A helical minibinder for a DUF6985 protein

The target was a DUF6985 domain-containing protein from Gammaproteobacteria, possibly represented here by just one domain. Its binding site spanned strands, loops and a helical stretch, with many acidic side chains among hydrophobic patches.

Target sequence: MDVADNIIEQLEKVGNDLEGEVIFPVLGNNVLLTLGLSGTGVVEPAHKESINWLHNNIKNLFPIIEKAVFNYYISVLPDYHLGLEEYAEELMPKIHDPEQVWNHVIDPGVFIFPEEEGGETHIEFECTFDVEHGLRVIFKNGKLIKVGLE

Starting binder, 71 residues: MKTWEEELREAQEDFRKKAGISEEELEVYVALFEGKGSLKSYMEIVRSGRLRVLQAFFRAMRRFFYRLARR

In silico complex, binder last:
Amino acid sequence: MDVADNIIEQLEKVGNDLEGEVIFPVLGNNVLLTLGLSGTGVVEPAHKESINWLHNNIKNLFPIIEKAVFNYYISVLPDYHLGLEEYAEELMPKIHDPEQVWNHVIDPGVFIFPEEEGGETHIEFECTFDVEHGLRVIFKNGKLIKVGLE
Amino acid sequence: MKTWEEELREAQEDFRKKAGISEEELEVYVALFEGKGSLKSYMEIVRSGRLRVLQAFFRAMRRFFYRLARR
């Protein structure tokens, strides 16, 4: 059985999405996966392709993701430090090793959009320094296109 | 027929019950989500080891409004 087929069987319909906690290598054993459905309300071939792609490539992509998330963390650090006041160093210390970013950017999830909404794959993280917004690493056509709050 | 405000309150109460938190703790989470909470109350949650529960609440709220917007 194809990996994507097995994963999709585990998902439940919630609104106009399918979602469930599934296993992705590297990301974890309880990763919230959401498939945004099109107006037809059914899984598209592109959803399966994206699931399989992510499953097969995440290990090789992880160093690229880590560097991108680390660079983002450093780039926004001054702005967050202003807002976190005396708690800044506790919640968002200046780090030097990219691996340390995962102490503060945690709990990954995956959202796969339908083709009519751009067909992107979003890896969504929670941030210890910003509970109001998450952090998204966005892929399209096998390439990382954005790291940001959207 | 329920208003979206009534649906929101039901979703928040459902979260409260499933997460096993008190009504008082839920009020703090709601205040933080609405931008009415304090940094000190946020830090109390972090230092008490409840950050992941708060993050789960925010995720549930973001998903609620995401789905509401697509109706």
């Amino acid at each position: 059985m194809d990996v994507a087929d097995n994963i999709i069987e585990q998902l439940e319909k919630v609104g106009n999405d399918l979602e469930g906690e599934v296993i992705f290598p590297v990301l974890g054993n309880n990763v919230l996966l959401t498939l945004g459905l099109s107006g037809t309300g059914v899984v598209e071939p592109a959803h399966k392709e994206s699931i399989n792609w992510l499953h097969n490539n995440i290990k090789n992509l992880f160093p690229i993701i880590e560097k991108a998330v680390f660079n983002y963390y450093i780039s926004v650090l001054p702005d967050y430090h202003l807002g976190l006041e005396e708690y800044a160093e506790e919640l968002m210390p200046k780090i030097h090793d990219p691996e340390q970013v995962w102490n503060h950017v945690i709990d990954p999830g995956v959202f796969i959009f339908p083709e009519e909404e751009g067909g992107e794959t979003h890896i969504e993280f929670e941030c210890t320094f910003d509970v109001e917004h998450g952090l998204r690493v966005i892929f399209k056509n096998g390439k990382l296109i954005k790291v940001g709050l959207e | 027929m329920k208003t979206w405000e009534e649906e929101l309150r039901e979703a928040q109460e459902d979260f409260r019950k499933k997460a096993g938190i008190s009504e008082e703790e839920l009020e703090v989470y709601v205040a933080l989500f609405e931008g009415k909470g304090s940094l000190k109350s946020y830090m109390e949650i972090v230092r008490s080891g409840r950050l992941r529960v708060l993050q789960a609440f925010f995720r549930a709220m973001r998903r609620f409004f995401y789905r509401l917007a697509r109706r």

Binder helix 3 lay against target L84, Y87, E90 and L91. Helix 4 ran past target V131 and F111, presenting arginines to carboxylates such as target E19, E124 and E126. Below, edited residues belong to the binder and the partners they contact belong to the target. All structures and binding effects were computed, and none was measured.

In trial 1, the M43R + R52M + R62K variant's predicted affinity decreased sharply relative to the starting design, the current lead. M43 had rested against Y87, E90 and L91, while R52 only grazed I106 and D107. R62 had formed a salt bridge with E126 and a hydrogen bond to the V131 backbone, a dual role harder for lysine to fill. The variant could not be placed reliably, so its contacts were unknown.

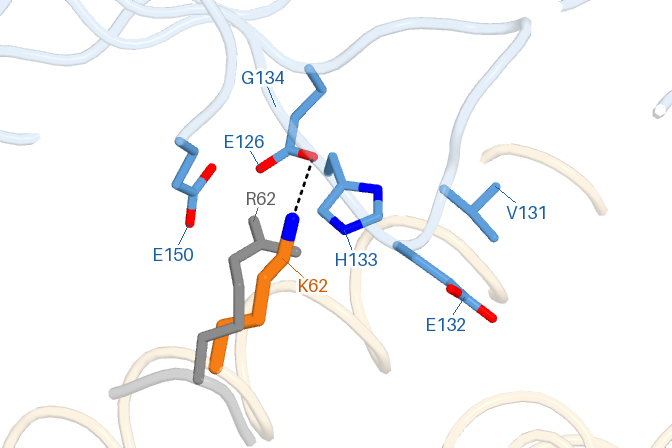
R62→K near target E126, V131 and E132, with the old side chain gray, the new one orange and target residues blue. These views use one predicted model apiece and draw its polar contacts as dashes; the text counts only contacts that most of the models share.

Trial 2, R47K + Q55L + R59I, amounted to a large predicted setback. K47 lost arginine's salt bridge with E90. L55 reached I106 but could not keep glutamine's hydrogen bond to the C127 backbone. I59 still touched E126 but gave up salt bridges to it and D107, plausibly a costly loss on so acidic a surface.

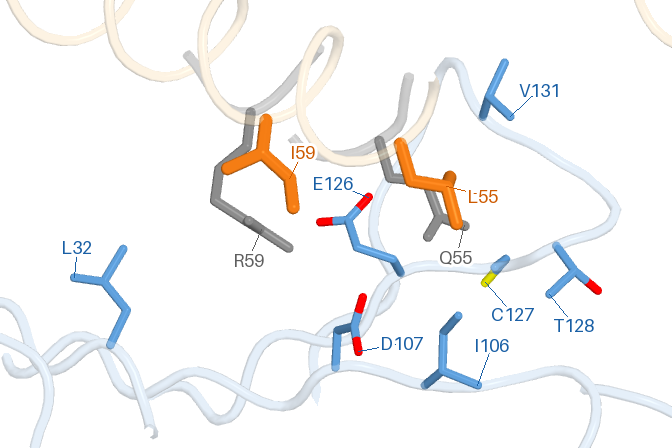
Q55→L and R59→I near target I106, D107, E126 and C127.

With L39A + R59E in trial 3, modelled binding got much worse. L39 had covered L84, E85 and Y87, whereas alanine reached only Y87. E59 replaced the salt bridges to D107 and E126 with a negative charge beside E126. Lost packing and repulsion probably both contributed.

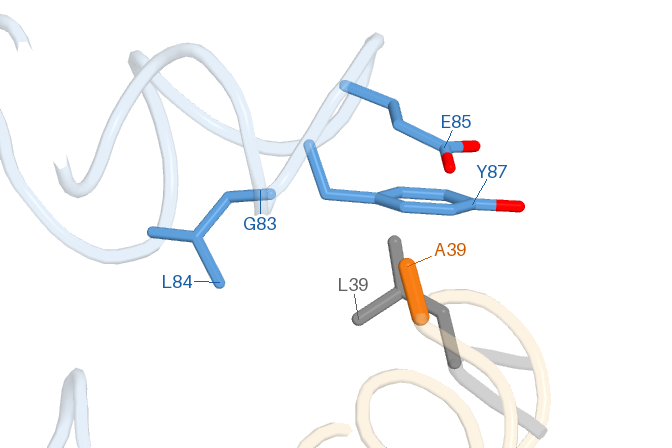
L39→A near target L84, E85 and Y87.

For M43I + L54Y + F58H + R62Y in trial 4, predicted binding was lower. I43 kept Y87 and L91 but lost E90. Y54 and H58 traded packing on V131 for hydrogen bonds to the backbones of V131 and E132, respectively. Y62 left E126 for R136 and E150. The new polar contacts apparently did not repay the lost packing and salt bridge.

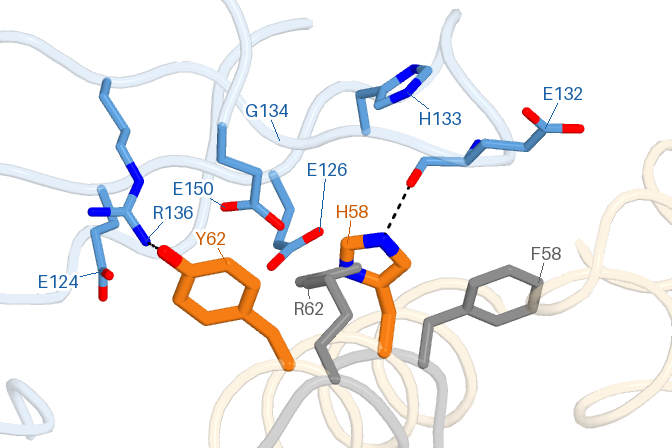
F58→H and R62→Y near target E126, E132, H133 and R136.

After R47N + F58H in trial 5, the expected affinity was about the same, and the starting design remained the current lead. N47 lost the E90 salt bridge, and H58 exchanged packing on V131 and E132 for a hydrogen bond to the V131 backbone. Neither original side chain seemed essential, although new backbone hydrogen bonds from binder R59 may have compensated.

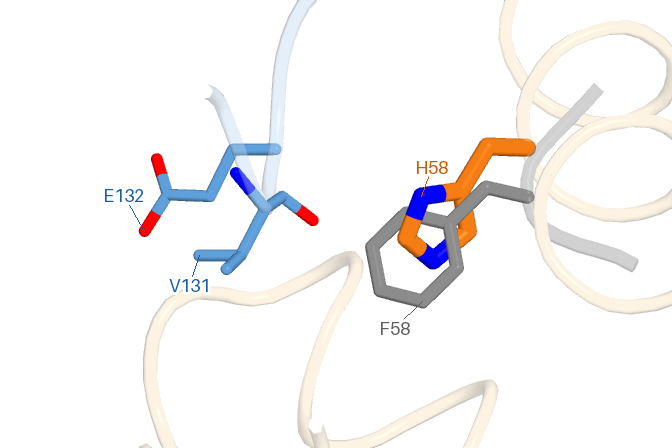
F58→H beside target V131 and E132.

In trial 6, the L39A + R47P + L54Y variant's computed affinity fell steeply. Y54 still lay against V131, but A39 and P47 had no lasting contacts, and binder Y42 lost its hold on L91 and T128. The smaller side chain at 39, together with a proline unable to donate a helical hydrogen bond, may have loosened helix 3 from the target.

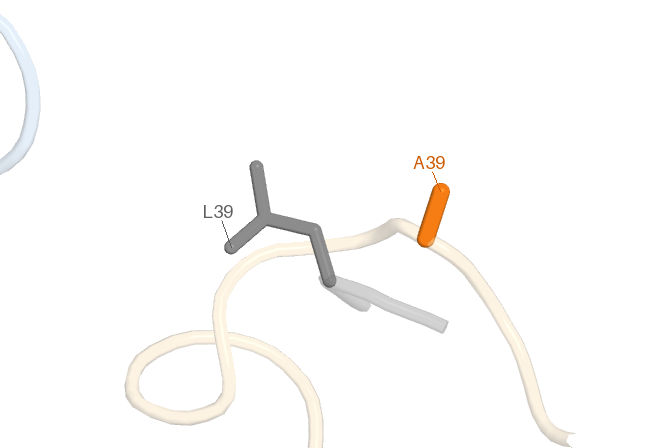
L39→A, with the old binder laid onto the new pose and no target residue close enough to draw.

Trial 7, M43G + L54E + R63E, was a major setback in the predictions. The edits removed methionine's packing around Y87, put a charge where leucine had met V131, and reversed the charge of an arginine paired with E19 and E124. Any of these could have hurt, and no dependable pose emerged to distinguish them.

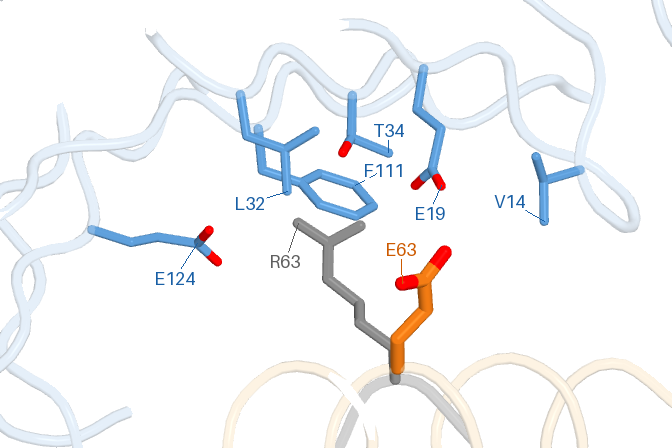
R63→E near target E19, T34 and E124, with the variant laid onto the earlier design's pose.

When trial 8 introduced K40E + S41A + R63H, predicted binding got better, and the variant became the current lead. H63 gave up arginine's salt bridges to E19 and E124, instead packing on F111 and hydrogen bonding to E124. A compact, polar ring may suit this mixed aromatic and acidic spot. Binder R59 also gained a salt bridge to E124. Position 41 made no regular contact, and E40 sat near the like-charged E86, so neither offered an obvious benefit.

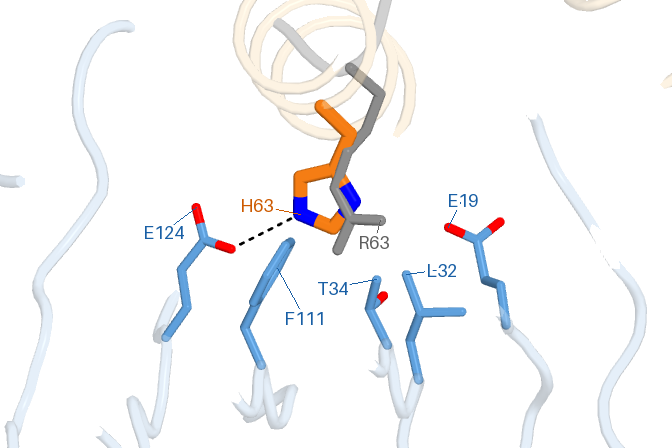
R63→H near target E19, F111 and E124.

For Q55F + A60E in trial 9, modelled binding was higher, and both edits passed into the current lead. F55 lost glutamine's hydrogen bond to the C127 backbone but spread across I106, E126, C127 and V131. That broader nonpolar contact was the likelier source of the gain, since E60 brought a negative charge near E19 where alanine had made no contact.

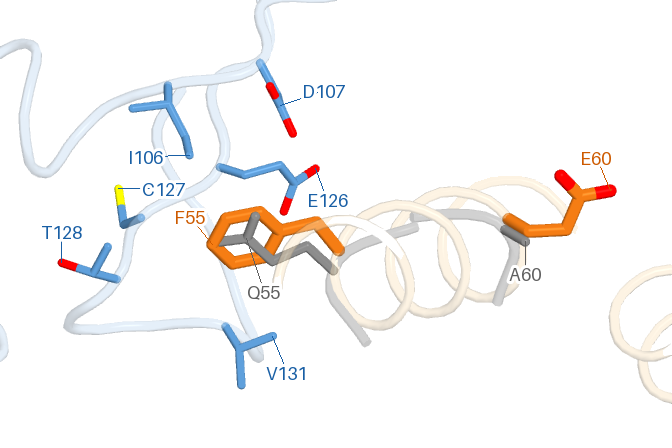
Q55→F and A60→E, with target I106, E126, C127 and V131 drawn.

After E40Y + F55Y + Y66V in trial 10, the predicted affinity was far lower. Position 40 only brushed Y87 in either form. Y55 kept phenylalanine's packing and added hydrogen bonds to the C127 and T128 backbones. V66 retained F111 but lost tyrosine's contact with F113 and hydrogen bond to E117. That loss may have mattered, as may the cost of stripping water from the new hydroxyl at 55.

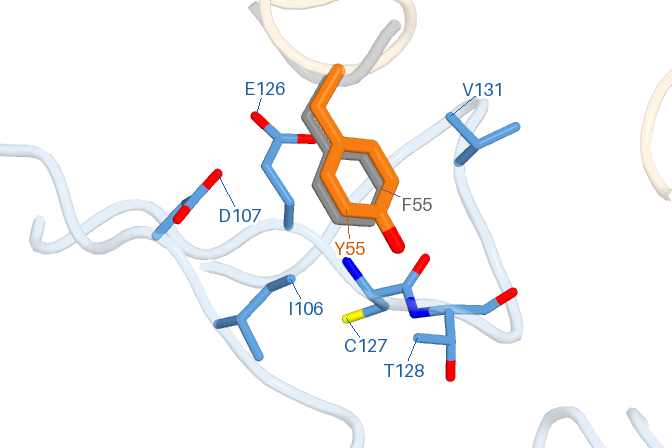
F55→Y near target I106, C127, T128 and V131.

In trial 11, the S48A + R52H + A56S variant's expected affinity was essentially maintained, and the edits were not kept. H52 still lay against D107, with a hydrogen bond replacing arginine's salt bridge, which suggested that a full charge was unnecessary there. Positions 48 and 56 stayed clear of the target.

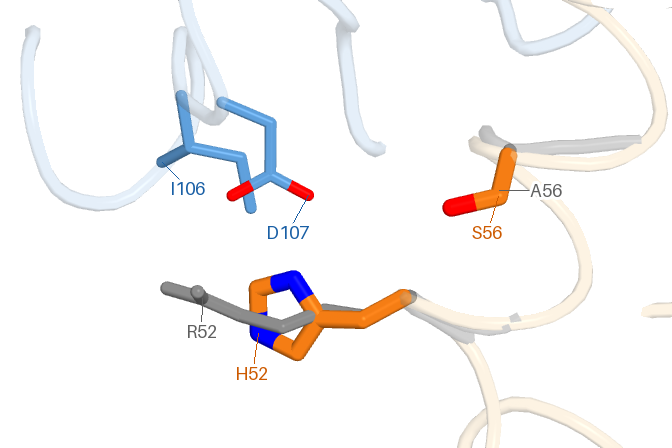
R52→H and A56→S, with target I106 and D107 drawn.

Trial 12, V46I + R52H + V53T + F58A, yielded a predicted improvement and became the current lead. H52 again hydrogen bonded to D107, and position 53 stayed off the interface. I46 had less contact with L91 than valine had, and A58 surrendered most of the packing on V131 and E132. Elsewhere, binder Y42, R62 and H63 gained packing on target T128, H133 and E124, respectively. Removing the ring may have let the helices settle differently, but the edited residues' own contacts did not explain the gain.

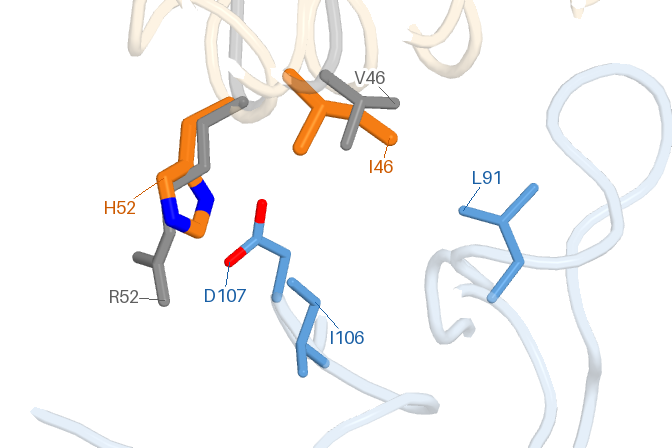
R52→H and V46→I near target L91, I106 and D107.

With A11I + F55A in trial 13, computed binding got worse. Position 11, in helix 1, made no persistent contact in either form. A55 kept only E126, losing I106 and C127, which pointed to the missing ring as the probable cause.

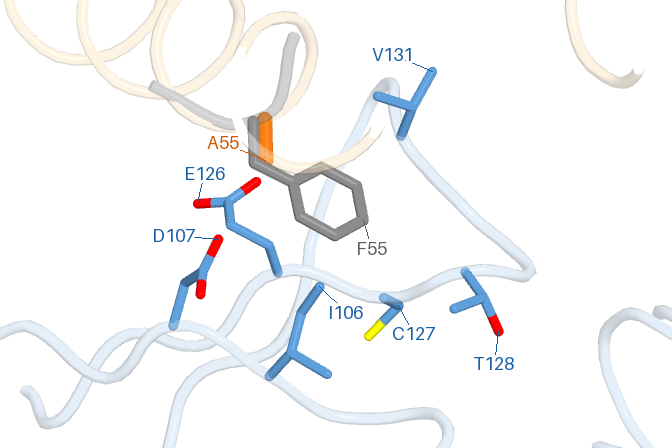
F55→A near target I106, E126 and C127.

For H52R + F55Q + A58F + H63R in trial 14, predicted binding was much lower. These returns to starting residues restored familiar contacts: salt bridges from R52 to D107 and from R63 to E19, a hydrogen bond from Q55 to the C127 backbone, and F58 packing on V131 and E132. They apparently counted for less than the lost ring contacts of F55 with I106 and H63 with F111.

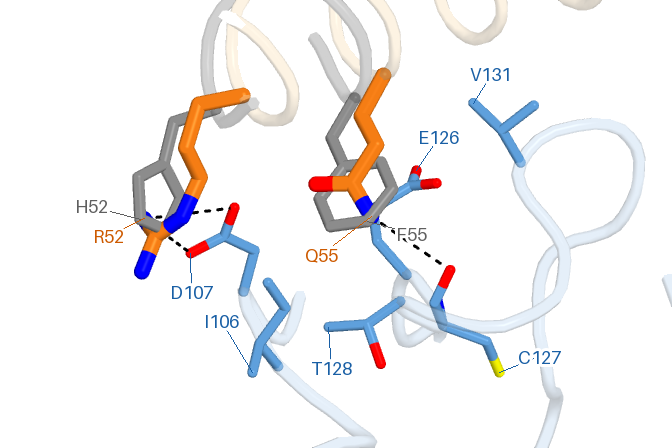
F55→Q and H52→R near target I106, D107 and C127.

After M43A + R47P + H63R + Y66R in trial 15, the modelled affinity was lower. A43 lost E90 and L91, and P47 lost the E90 salt bridge. R63 left F111 and E124 for E19 and L32. R66 paired with E124 but placed a positive charge beside R136, to which tyrosine had hydrogen bonded. No single edit could be blamed.

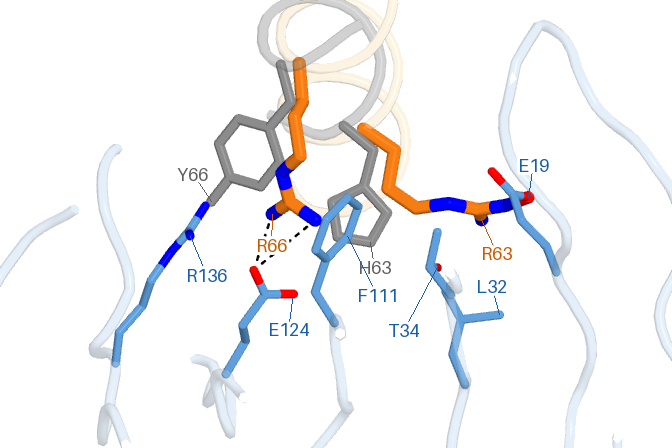
H63→R and Y66→R near target E19, F111, E124 and R136.

In trial 16, the E40K + F55Q variant's predicted affinity decreased. K40 removed the like-charge pairing with E86, but Q55 touched only E126, giving up I106 and C127, and binder H52 lost D107. Since relieving repulsion should help, the change at 55 was the likelier cause.

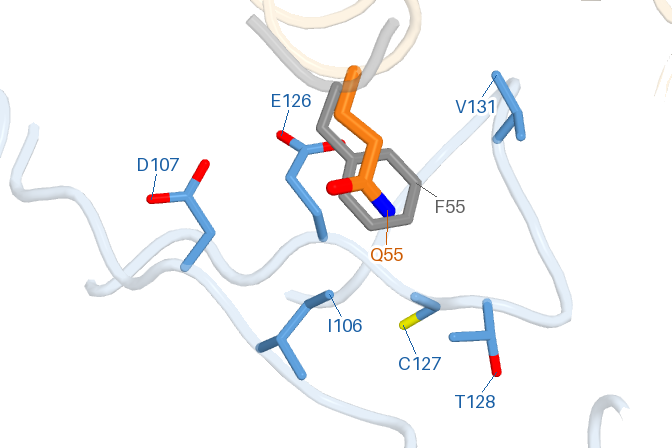
F55→Q near target I106, D107, E126 and C127.

Trial 17, F33Y + Y42D + Y66W + R67K, proved a large computed setback. D42 lost all of tyrosine's packing on L91, T128 and V131, along with its hydrogen bond to the T128 backbone. A short, charged side chain was probably ill suited to this largely nonpolar patch. Y33 drew away from E132, W66 exchanged F111 for F113 and lost the R136 hydrogen bond, and K67 lost V14 and the D17 salt bridge.

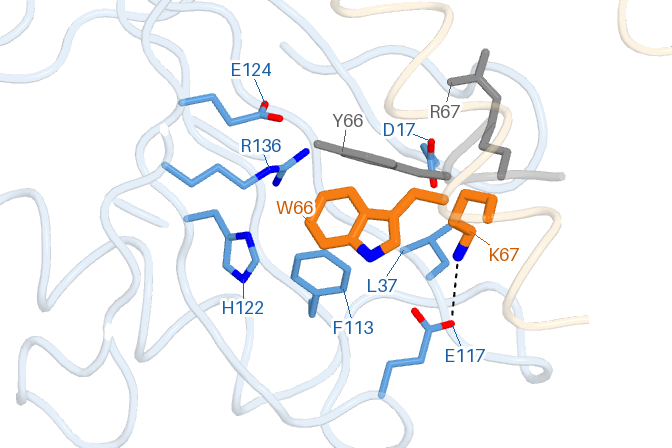
Y66→W and R67→K near target D17, F113 and R136.

The best design was that of trial 12, carrying K40E + S41A + V46I + R52H + V53T + Q55F + F58A + A60E + R63H. It had a confidently modelled interface and was predicted to bind far better than the starting design.

Final binder: MKTWEEELREAQEDFRKKAGISEEELEVYVALFEGKGSLEAYMEIIRSGRLHTLFAFAREMRHFFYRLARR

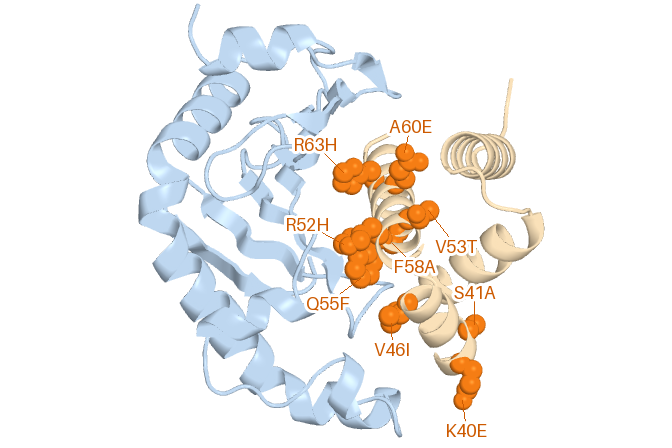
The final complex, with the target pale blue, the binder pale orange and side chains that differ from the start as orange spheres.

Because edits always came in groups, the preferences at individual positions remained inferences. On binder helix 3, the predictions favored substantial hydrophobic or aromatic side chains: L39 and M43 around target Y87, and Y42 between target L91, T128 and V131. On helix 4, they favored F55 against target I106 and C127, H63 against target F111 and E124, and Y66 against target F111 and R136. They also favored keeping binder R59 and R62 at the acidic patch around target E126, and binder R67 at target D17.

Positive charge was not needed everywhere, since designs with N47 or H52 held their predicted affinity, and binder position 58 did not need a large ring. The predictions weighed against shrinking binder residues 39, 43 or 55, putting proline at 47, and placing acidic side chains at 42, 54, 59 or 63. Overall, they favored close packing on the target's hydrophobic patches, with arginines retained where they could engage both carboxylates and backbone.